The target is a bacterial PqqD family protein: MEFKRHVKWRTEKFGAVIFETLKEKLFITNDIGADILKGIGEGKAADEIVRELAEIYNCDKAVIQKDVNEYIASLTQNGIIAGETE

The starting nanobody, numbered sequentially along its chain, was: QVQLQESGGGLVQPGGSLRLSCAASGRTSSYNIMSWFRQAPGKEREFVAVAFRDDDEPFYADSVQGRFTVSRDDAKNTVYLQMNSLKPEDTAVYYCAIIIPLFSSKDYYYWGQGTQVTVSS

Predicted structure:
């Protein structure tokens, strides 16, 4: 997974902001979403991101797995990352 | 609850300038993300500009980059939009919004009522 070229993003104190420059769409997220975006920017796979978040937040992997997969799917559908279609 | 009130709209000739203001009032005393959107007749509401606290870099729609400047007064919870070099294509109702960052659900927006900007010869 990787960010598409027409995407600008950065972390903020509240979480993160994403600006998709072709459609000019703004996407805002909190600290959890920001951690997912950082993992994507570091070239991590979804499974690795889930494992890391489960440890950071001391919670059930199954819960985090669902939330991470849904957010990644949303990012893909909105043209933010090069998406998994398989 | 939060209420947003835009002001400063009006009729202006092409090449002219306007300054919009939007004051937030209500339960909370600070917001990290204040923004402007606009909607022309028959079109969808579109992004114009967003301002962040602490002088973090704003984002602009490409169509207004270099002509519009968003700024804010955090003590007053007020966002401004300085619109220069106005074009007929800028004619729209301009909406102020506060965006609440969420992780896994829809972003939550507080919207103002809008102020009309008309750019016409």
């Amino acid at each position: 997974m990787e960010f598409k070229r027409h995407v600008k993003w950065r972390t903020e104190k509240f979480g993160a902001v994403i600006f998709e420059t072709l459609k000019e769409k703004l996407f805002i997220t909190n600290d959890i979403g920001a951690d997912i975006l950082k993992g994507i920017g570091e070239g991590k796979a979804a499974d690795e991101i889930v494992r890391e978040l489960a440890e950071i937040y001391n919670c059930d992997k199954a819960v985090i797995q669902k939330d991470v997969n849904e957010y990644i799917a949303s990012l893909t559908q909105n043209g933010i990352i090069a998406g998994e279609t398989e | 609850q939060v209420q947003l009130q835009e002001s400063g709209g009006g009729l202006v000739q092409p090449g002219g300038s306007l300054r919009l203001s939007c004051a937030a009032s209500g339960r909370t005393s600070s917001y990290n993300i204040m923004s402007w959107f606009r909607q022309a007749p028959g079109k969808e509401r579109e992004f114009v500009a967003v301002a962040f606290r602490d002088d973090d870099e704003p984002f602009y729609a490409d169509s207004v980059q270099g002509r519009f400047t968003v700024s804010r007064d955090d003590a007053k919870n007020t966002v401004y939009l300085q619109m220069n070099s106005l074009k007929p294509e800028d004619t729209a109702v301009y909406y102020c919004a506060i965006i609440i960052p969420l992780f896994s659900s829809k972003d939550y927006y507080y919207w103002g009522q809008g102020t009309q900007v008309t750019v016409s010869s």

All structures and outcomes here are model predictions, so experiments might show different effects on binding.

The first trial combined Y31D in CDR1 with S104P in CDR3 and came out ahead in the prediction. Binder position 31 had no lasting contact as either residue. Serine 104 had none either, but the proline lay against the target's helical D67 and E70, while binder N32 slipped off target F14. The added contact and a stiffer loop may have helped, though neither replacement was tested alone. Both were carried forward.

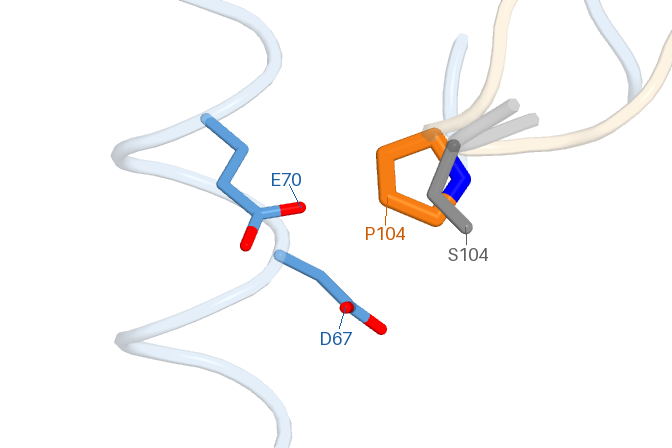
S104P beside target D67 and E70, with the old side chain gray, the new one orange and target residues blue, as in the other close-ups. Dashes in these pictures mark polar contacts in a single prediction; some don't hold up in repeat predictions, and the text doesn't count them.

Pairing F52Y in CDR2 with Y109F in CDR3 gave a far poorer predicted binder. Binder F52 had rested on target F14 and V17, while Y109 only grazed target L26. The variant could not be placed reliably on the target, so there were no new contacts to interpret. An added hydroxyl might sit badly in that nonpolar patch, but the cost could not be assigned to either replacement.

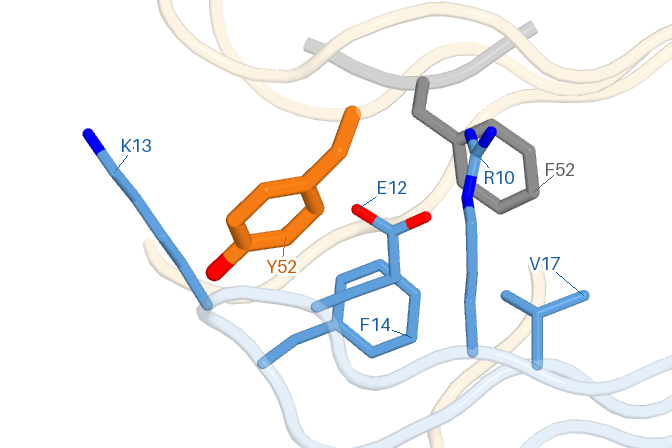
F52Y with target R10, E12, K13, F14 and V17.

I33V in CDR1 was predicted to boost binding greatly. Valine touched target F14 and I28 just as isoleucine had, and neighboring binder N32 regained its contact with F14. Trimming one carbon while keeping a branched, hydrophobic side chain may have let the loop settle more snugly, although the contacts changed little for so large a gain. This became the best design so far.

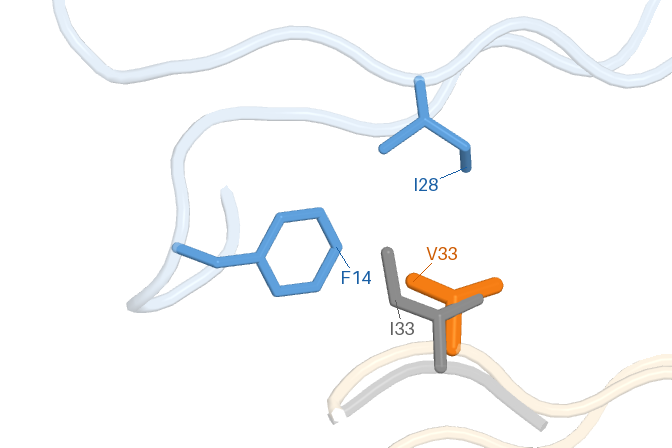
I33V next to target F14 and I28.

With E57P in CDR2 and F103I in CDR3, the design fell far behind in the prediction. Proline 57 kept the backbone hydrogen bond to target R10 and also leaned on that residue. Binder F103 had spread across target N30 and the helical I32, G33, I36, D67 and Y71, whereas isoleucine only brushed T29 and N30. Binder L102 and P104 gained backbone hydrogen bonds nearby, apparently too little to offset the losses, which included binder F59's contact with target F19.

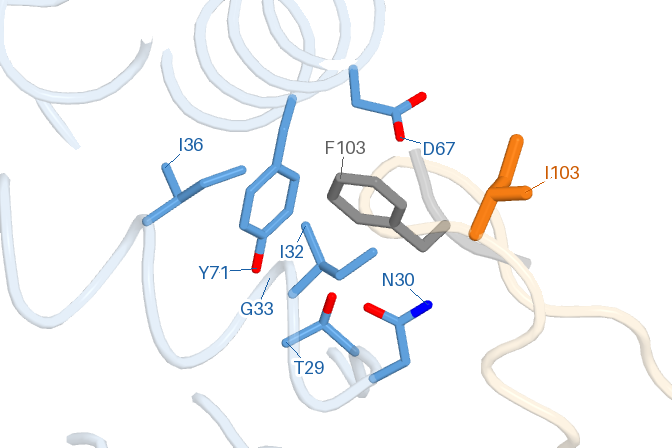
F103I with target T29, N30, I32, G33, I36, D67 and Y71.

The next trial put F52L together with F103I and was predicted to diminish binding sharply. Binder F52 had been lying against target R10, F14 and V17, but leucine merely skimmed R10, E12 and V17. Isoleucine 103 again left the helical patch, and binder N32 lost target F14. Both new side chains were hydrophobic, which suggested that greasiness alone could not stand in for the reach and flat face of these rings.

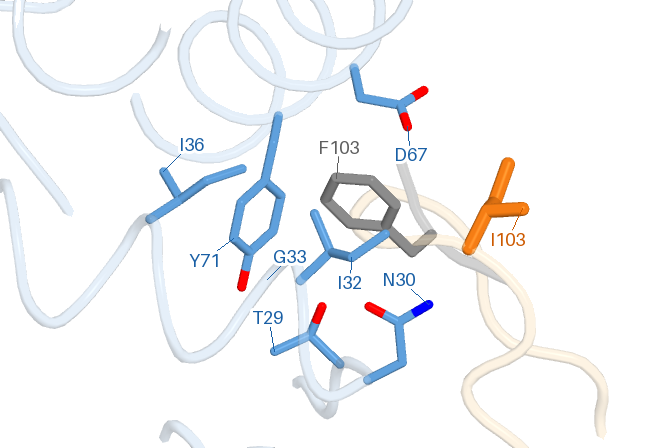
F103I near target T29, N30, I32, G33, I36, D67 and Y71.

D107N in CDR3 left predicted binding about where it was. Like aspartate, asparagine touched target I28 and hydrogen-bonded to its backbone, so the charge seemed dispensable. Elsewhere, binder P101 and P104 gained contacts around target T29 and N30, while F103 lost N30, I32 and G33. The best design so far kept D107.

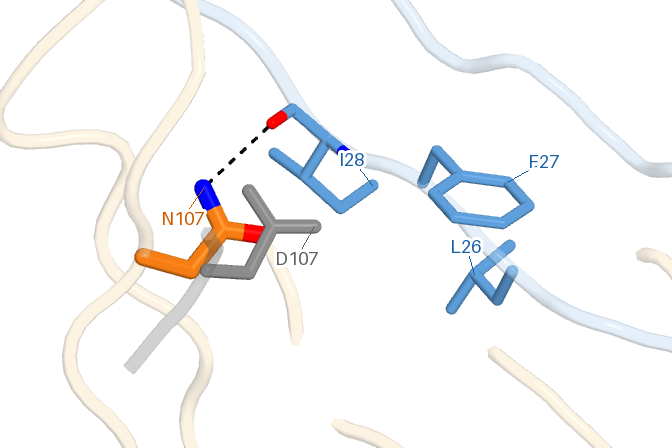
D107N alongside target L26, F27 and I28.

F59H in CDR2 made a much poorer predicted binder. The phenylalanine had covered R10, V17 and F19 on the target's strands, and histidine retained only F19. Framework contacts shifted too: binder F47 left target F19, and binder E44 formed a salt bridge with target K25. A smaller, more polar ring probably covered this surface poorly, and the new contacts did not compensate.

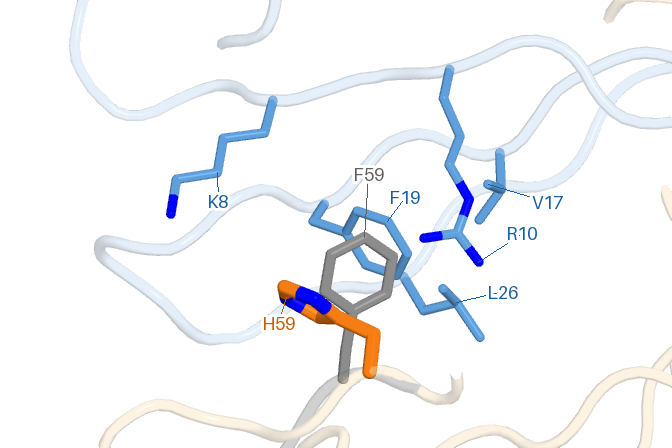
F59H with target K8, R10, V17, F19 and L26.

On its own, F103I came out behind in the prediction. Isoleucine once more traded the broad helical contact for a glancing one with target T29 and N30, and binder P104 lost target E70. The likely cost was leaving that patch with nothing else moving in. The drop was smaller than in the paired trials, suggesting that E57P and F52L had each added a penalty in those combinations.

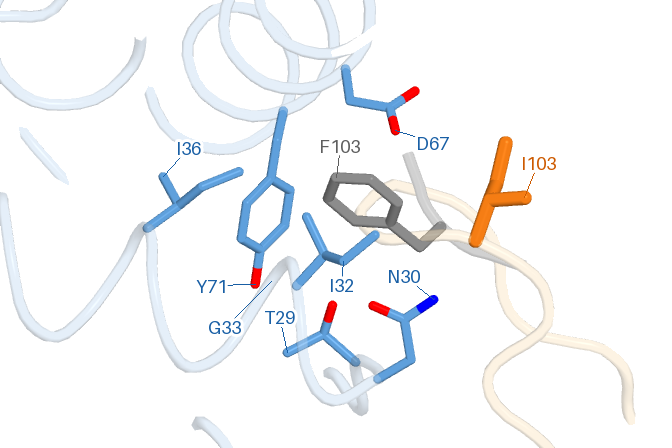
F103I and target residues T29, N30, I32, G33, I36, D67 and Y71.

Together, D54Q in CDR2 and D107W in CDR3 were predicted to diminish binding severely. Binder D54 had formed a salt bridge with K13 in a target loop, and neutral glutamine found no stable partner. Tryptophan 107 lay against target F27 but gave up the contact and hydrogen bond with I28. Two polar anchors thus went at once, and their shares of the loss could not be separated.

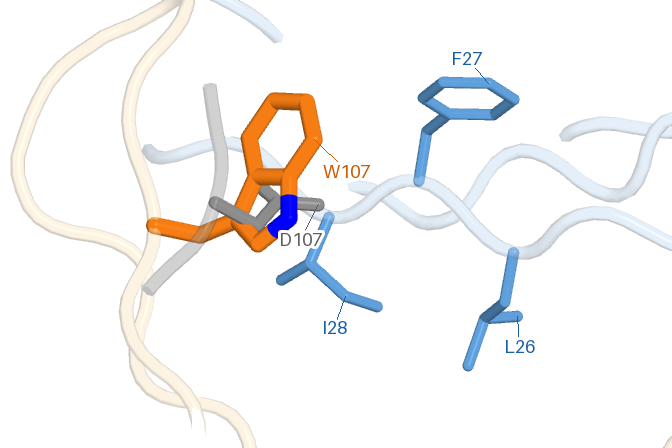
D107W beside target L26, F27 and I28.

F52Y, this time with P101S in CDR3, again finished far behind in the prediction. Binder F52 had contacted target R10, F14 and V17, and P101 had sat on target I28 and T29. The variant had no trustworthy placement. Tyrosine 52 was common to both trials that ended this way, which cast suspicion on it, though losing the rigid proline could also have mattered.

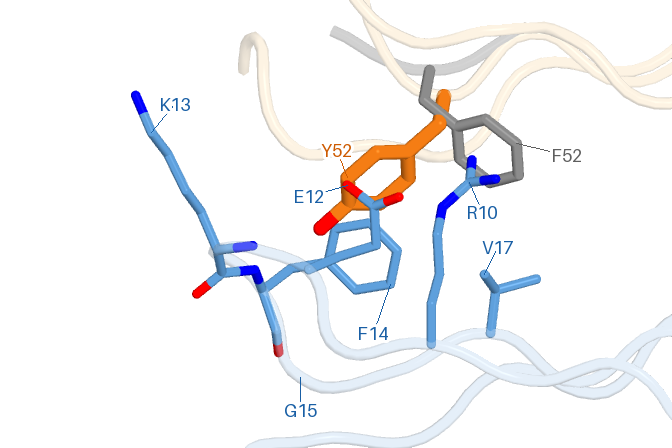
F52Y laid onto the earlier design's pose, with target R10, E12, K13, F14, G15 and V17.

E57D made no appreciable difference to predicted binding and was not kept. The hydrogen bond to target R10 came from the binder's backbone, so shortening the acidic side chain left it intact.

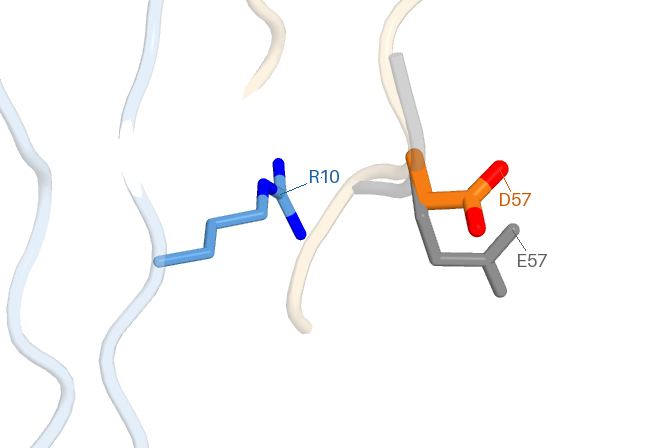
E57D next to target R10.

The CDR3 pair S105D and D107G came out roughly level in the prediction. Serine 105 had only skirted target E70, while aspartate reached target Y71 and hydrogen-bonded to S74. Glycine 107 held target I28 through a hydrogen bond between the two backbones, in place of the aspartate's contacts. Binder P104 gained a bond to target T29 but left D67. Gains and losses may have cancelled, and neither replacement was retained.

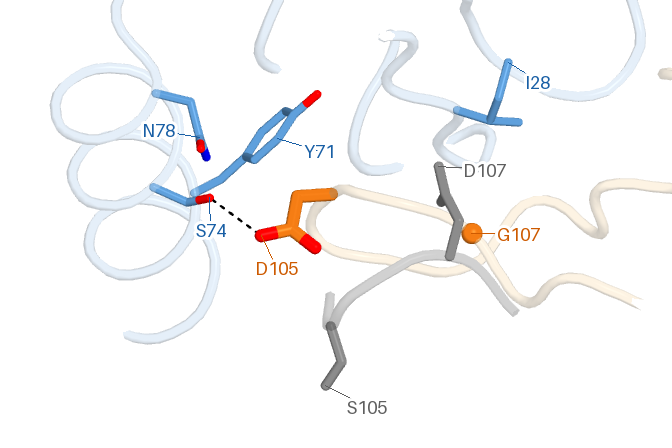
S105D and D107G, with the old binder laid onto the new pose, near target I28, Y71, S74 and N78.

Introducing P104R with S105T yielded a poorer predicted binder. Proline 104 had nestled against target D67, E70 and Y71, and arginine instead made salt bridges with D67 and E70. Threonine 105 went well beyond the serine's slight contact, touching target F27, Y71 and L75 and hydrogen-bonding to S74. These attractive contacts did not explain the decline. Possibly the proline's rigidity was worth more than salt bridges that must compete with water.

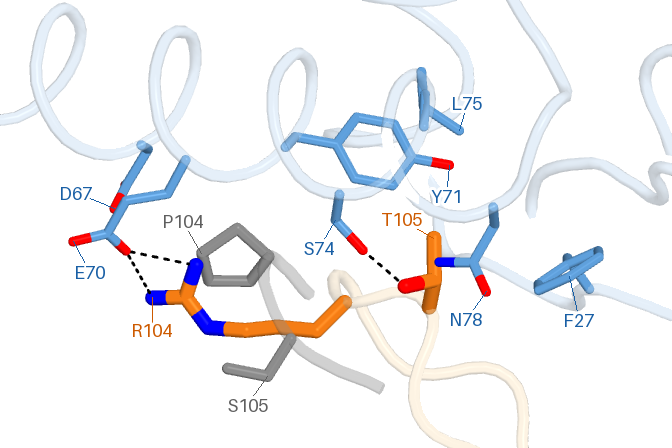
P104R and S105T with target F27, D67, E70, Y71, S74, L75 and N78.

F103S and Y108R, both in CDR3, produced a better predicted binder. Serine 103, like isoleucine before it, left the helical patch and only grazed target T29 and N30. Binder position 108 had no persistent contact before or after. This time, however, binder P104 took over much of the vacated surface, giving up target E70, reaching N30, I32 and G33, and forming a backbone hydrogen bond to T29. Binder P101 also gained target N30. A small polar residue at 103 may have allowed a repacking that isoleucine did not, but an effect of R108 could not be excluded. Both replacements entered the best design so far.

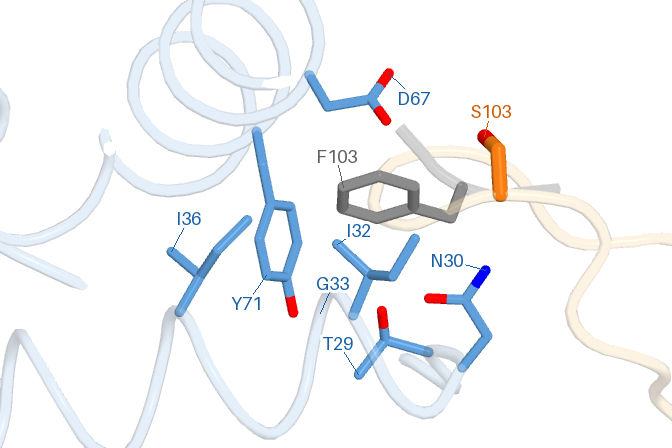
F103S with target T29, N30, I32, G33, I36, D67 and Y71.

Predicted binding was essentially unchanged by D56R in CDR2. The aspartate had sat against the like-charged target E12. Arginine turned that into a salt bridge and hydrogen-bonded to the backbone of target T11, but brought its own positive charge close to target R10. One repulsion seemed to have been exchanged for another, and D56 stayed.

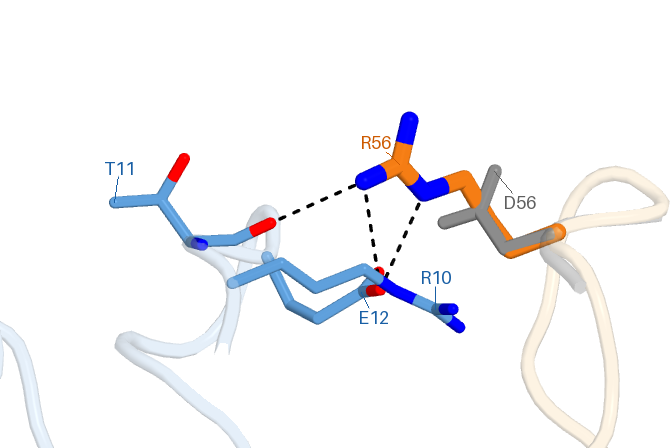
D56R beside target R10, T11 and E12.

A trial of F59W with S105V ended up behind in the prediction. Tryptophan kept the phenylalanine's contacts with target K8, R10, V17 and F19 and added W9, while valine 105 added target E70 to the serine's contact with Y71. However, binder N32 and F52 both lost target F14, and the salt bridge from binder D54 to target K13 broke. The larger side chains may have nudged the binder away from that target loop.

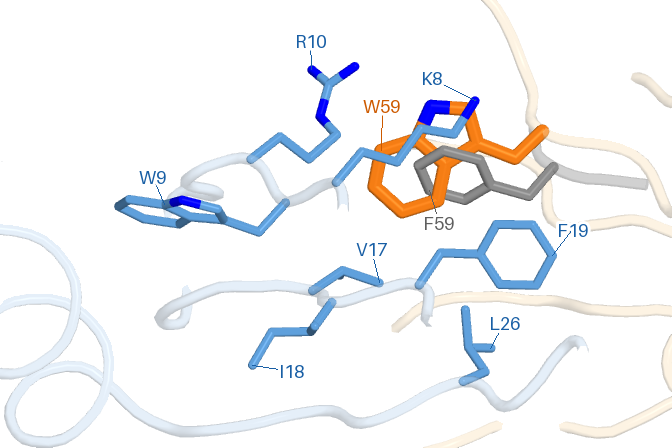
F59W with target K8, W9, R10, V17, I18, F19 and L26.

D56N, combined with I99P in CDR3, was predicted to diminish binding. Asparagine replaced the like-charge encounter with target E12 by a hydrogen bond, which looked favorable. Proline 99 still touched target I28, as isoleucine had, but binder D107 lost its hydrogen bond to that residue's backbone. The proline may have distorted the base of CDR3, though it was never tested alone.

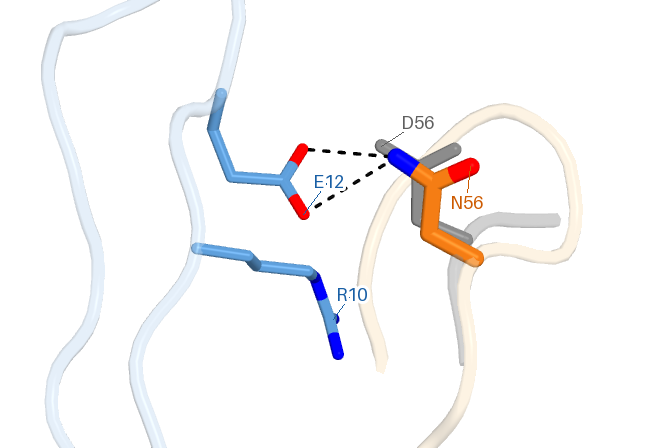
D56N near target R10 and E12.

The best design overall carried Y31D, I33V, F103S, S104P and Y108R, and was a far better predicted binder than the start, with a confidently modelled interface. Its sequence was: QVQLQESGGGLVQPGGSLRLSCAASGRTSSDNVMSWFRQAPGKEREFVAVAFRDDDEPFYADSVQGRFTVSRDDAKNTVYLQMNSLKPEDTAVYYCAIIIPLSPSKDRYYWGQGTQVTVSS

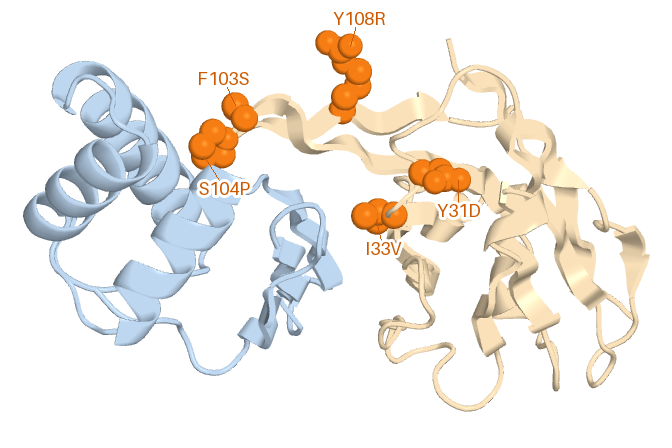
The whole final complex, with the target pale blue, the binder pale orange and side chains that differ from the start as orange spheres.

The predictions favored a binder that covered the target's strands and F14 loop with closely fitted nonpolar side chains. That meant valine at binder position 33 against target F14 and I28, phenylalanine at 52 against F14 and V17, and phenylalanine at 59 across K8, R10, V17 and F19. Binder F47, V50, I99 and P101 completed this surface. On the target's helices, the preferred arrangement was proline at binder position 104, with serine at 103 in the company of R108.

Among the binder's polar contacts, the better designs kept D54 paired with target K13 and a hydrogen bond from position 107 to the backbone of target I28, which asparagine or glycine could also supply. Position 57 accepted either acid, and reversing the charge at 56 brought no predicted gain. The predictions argued against histidine at 59 and isoleucine at 103 and, on evidence from paired replacements only, against tyrosine or leucine at 52, tryptophan at 59 or 107, proline at 57 or 99, and arginine at 104. Extra contacts or salt bridges were not enough to improve predicted binding when they came at the expense of the existing fit.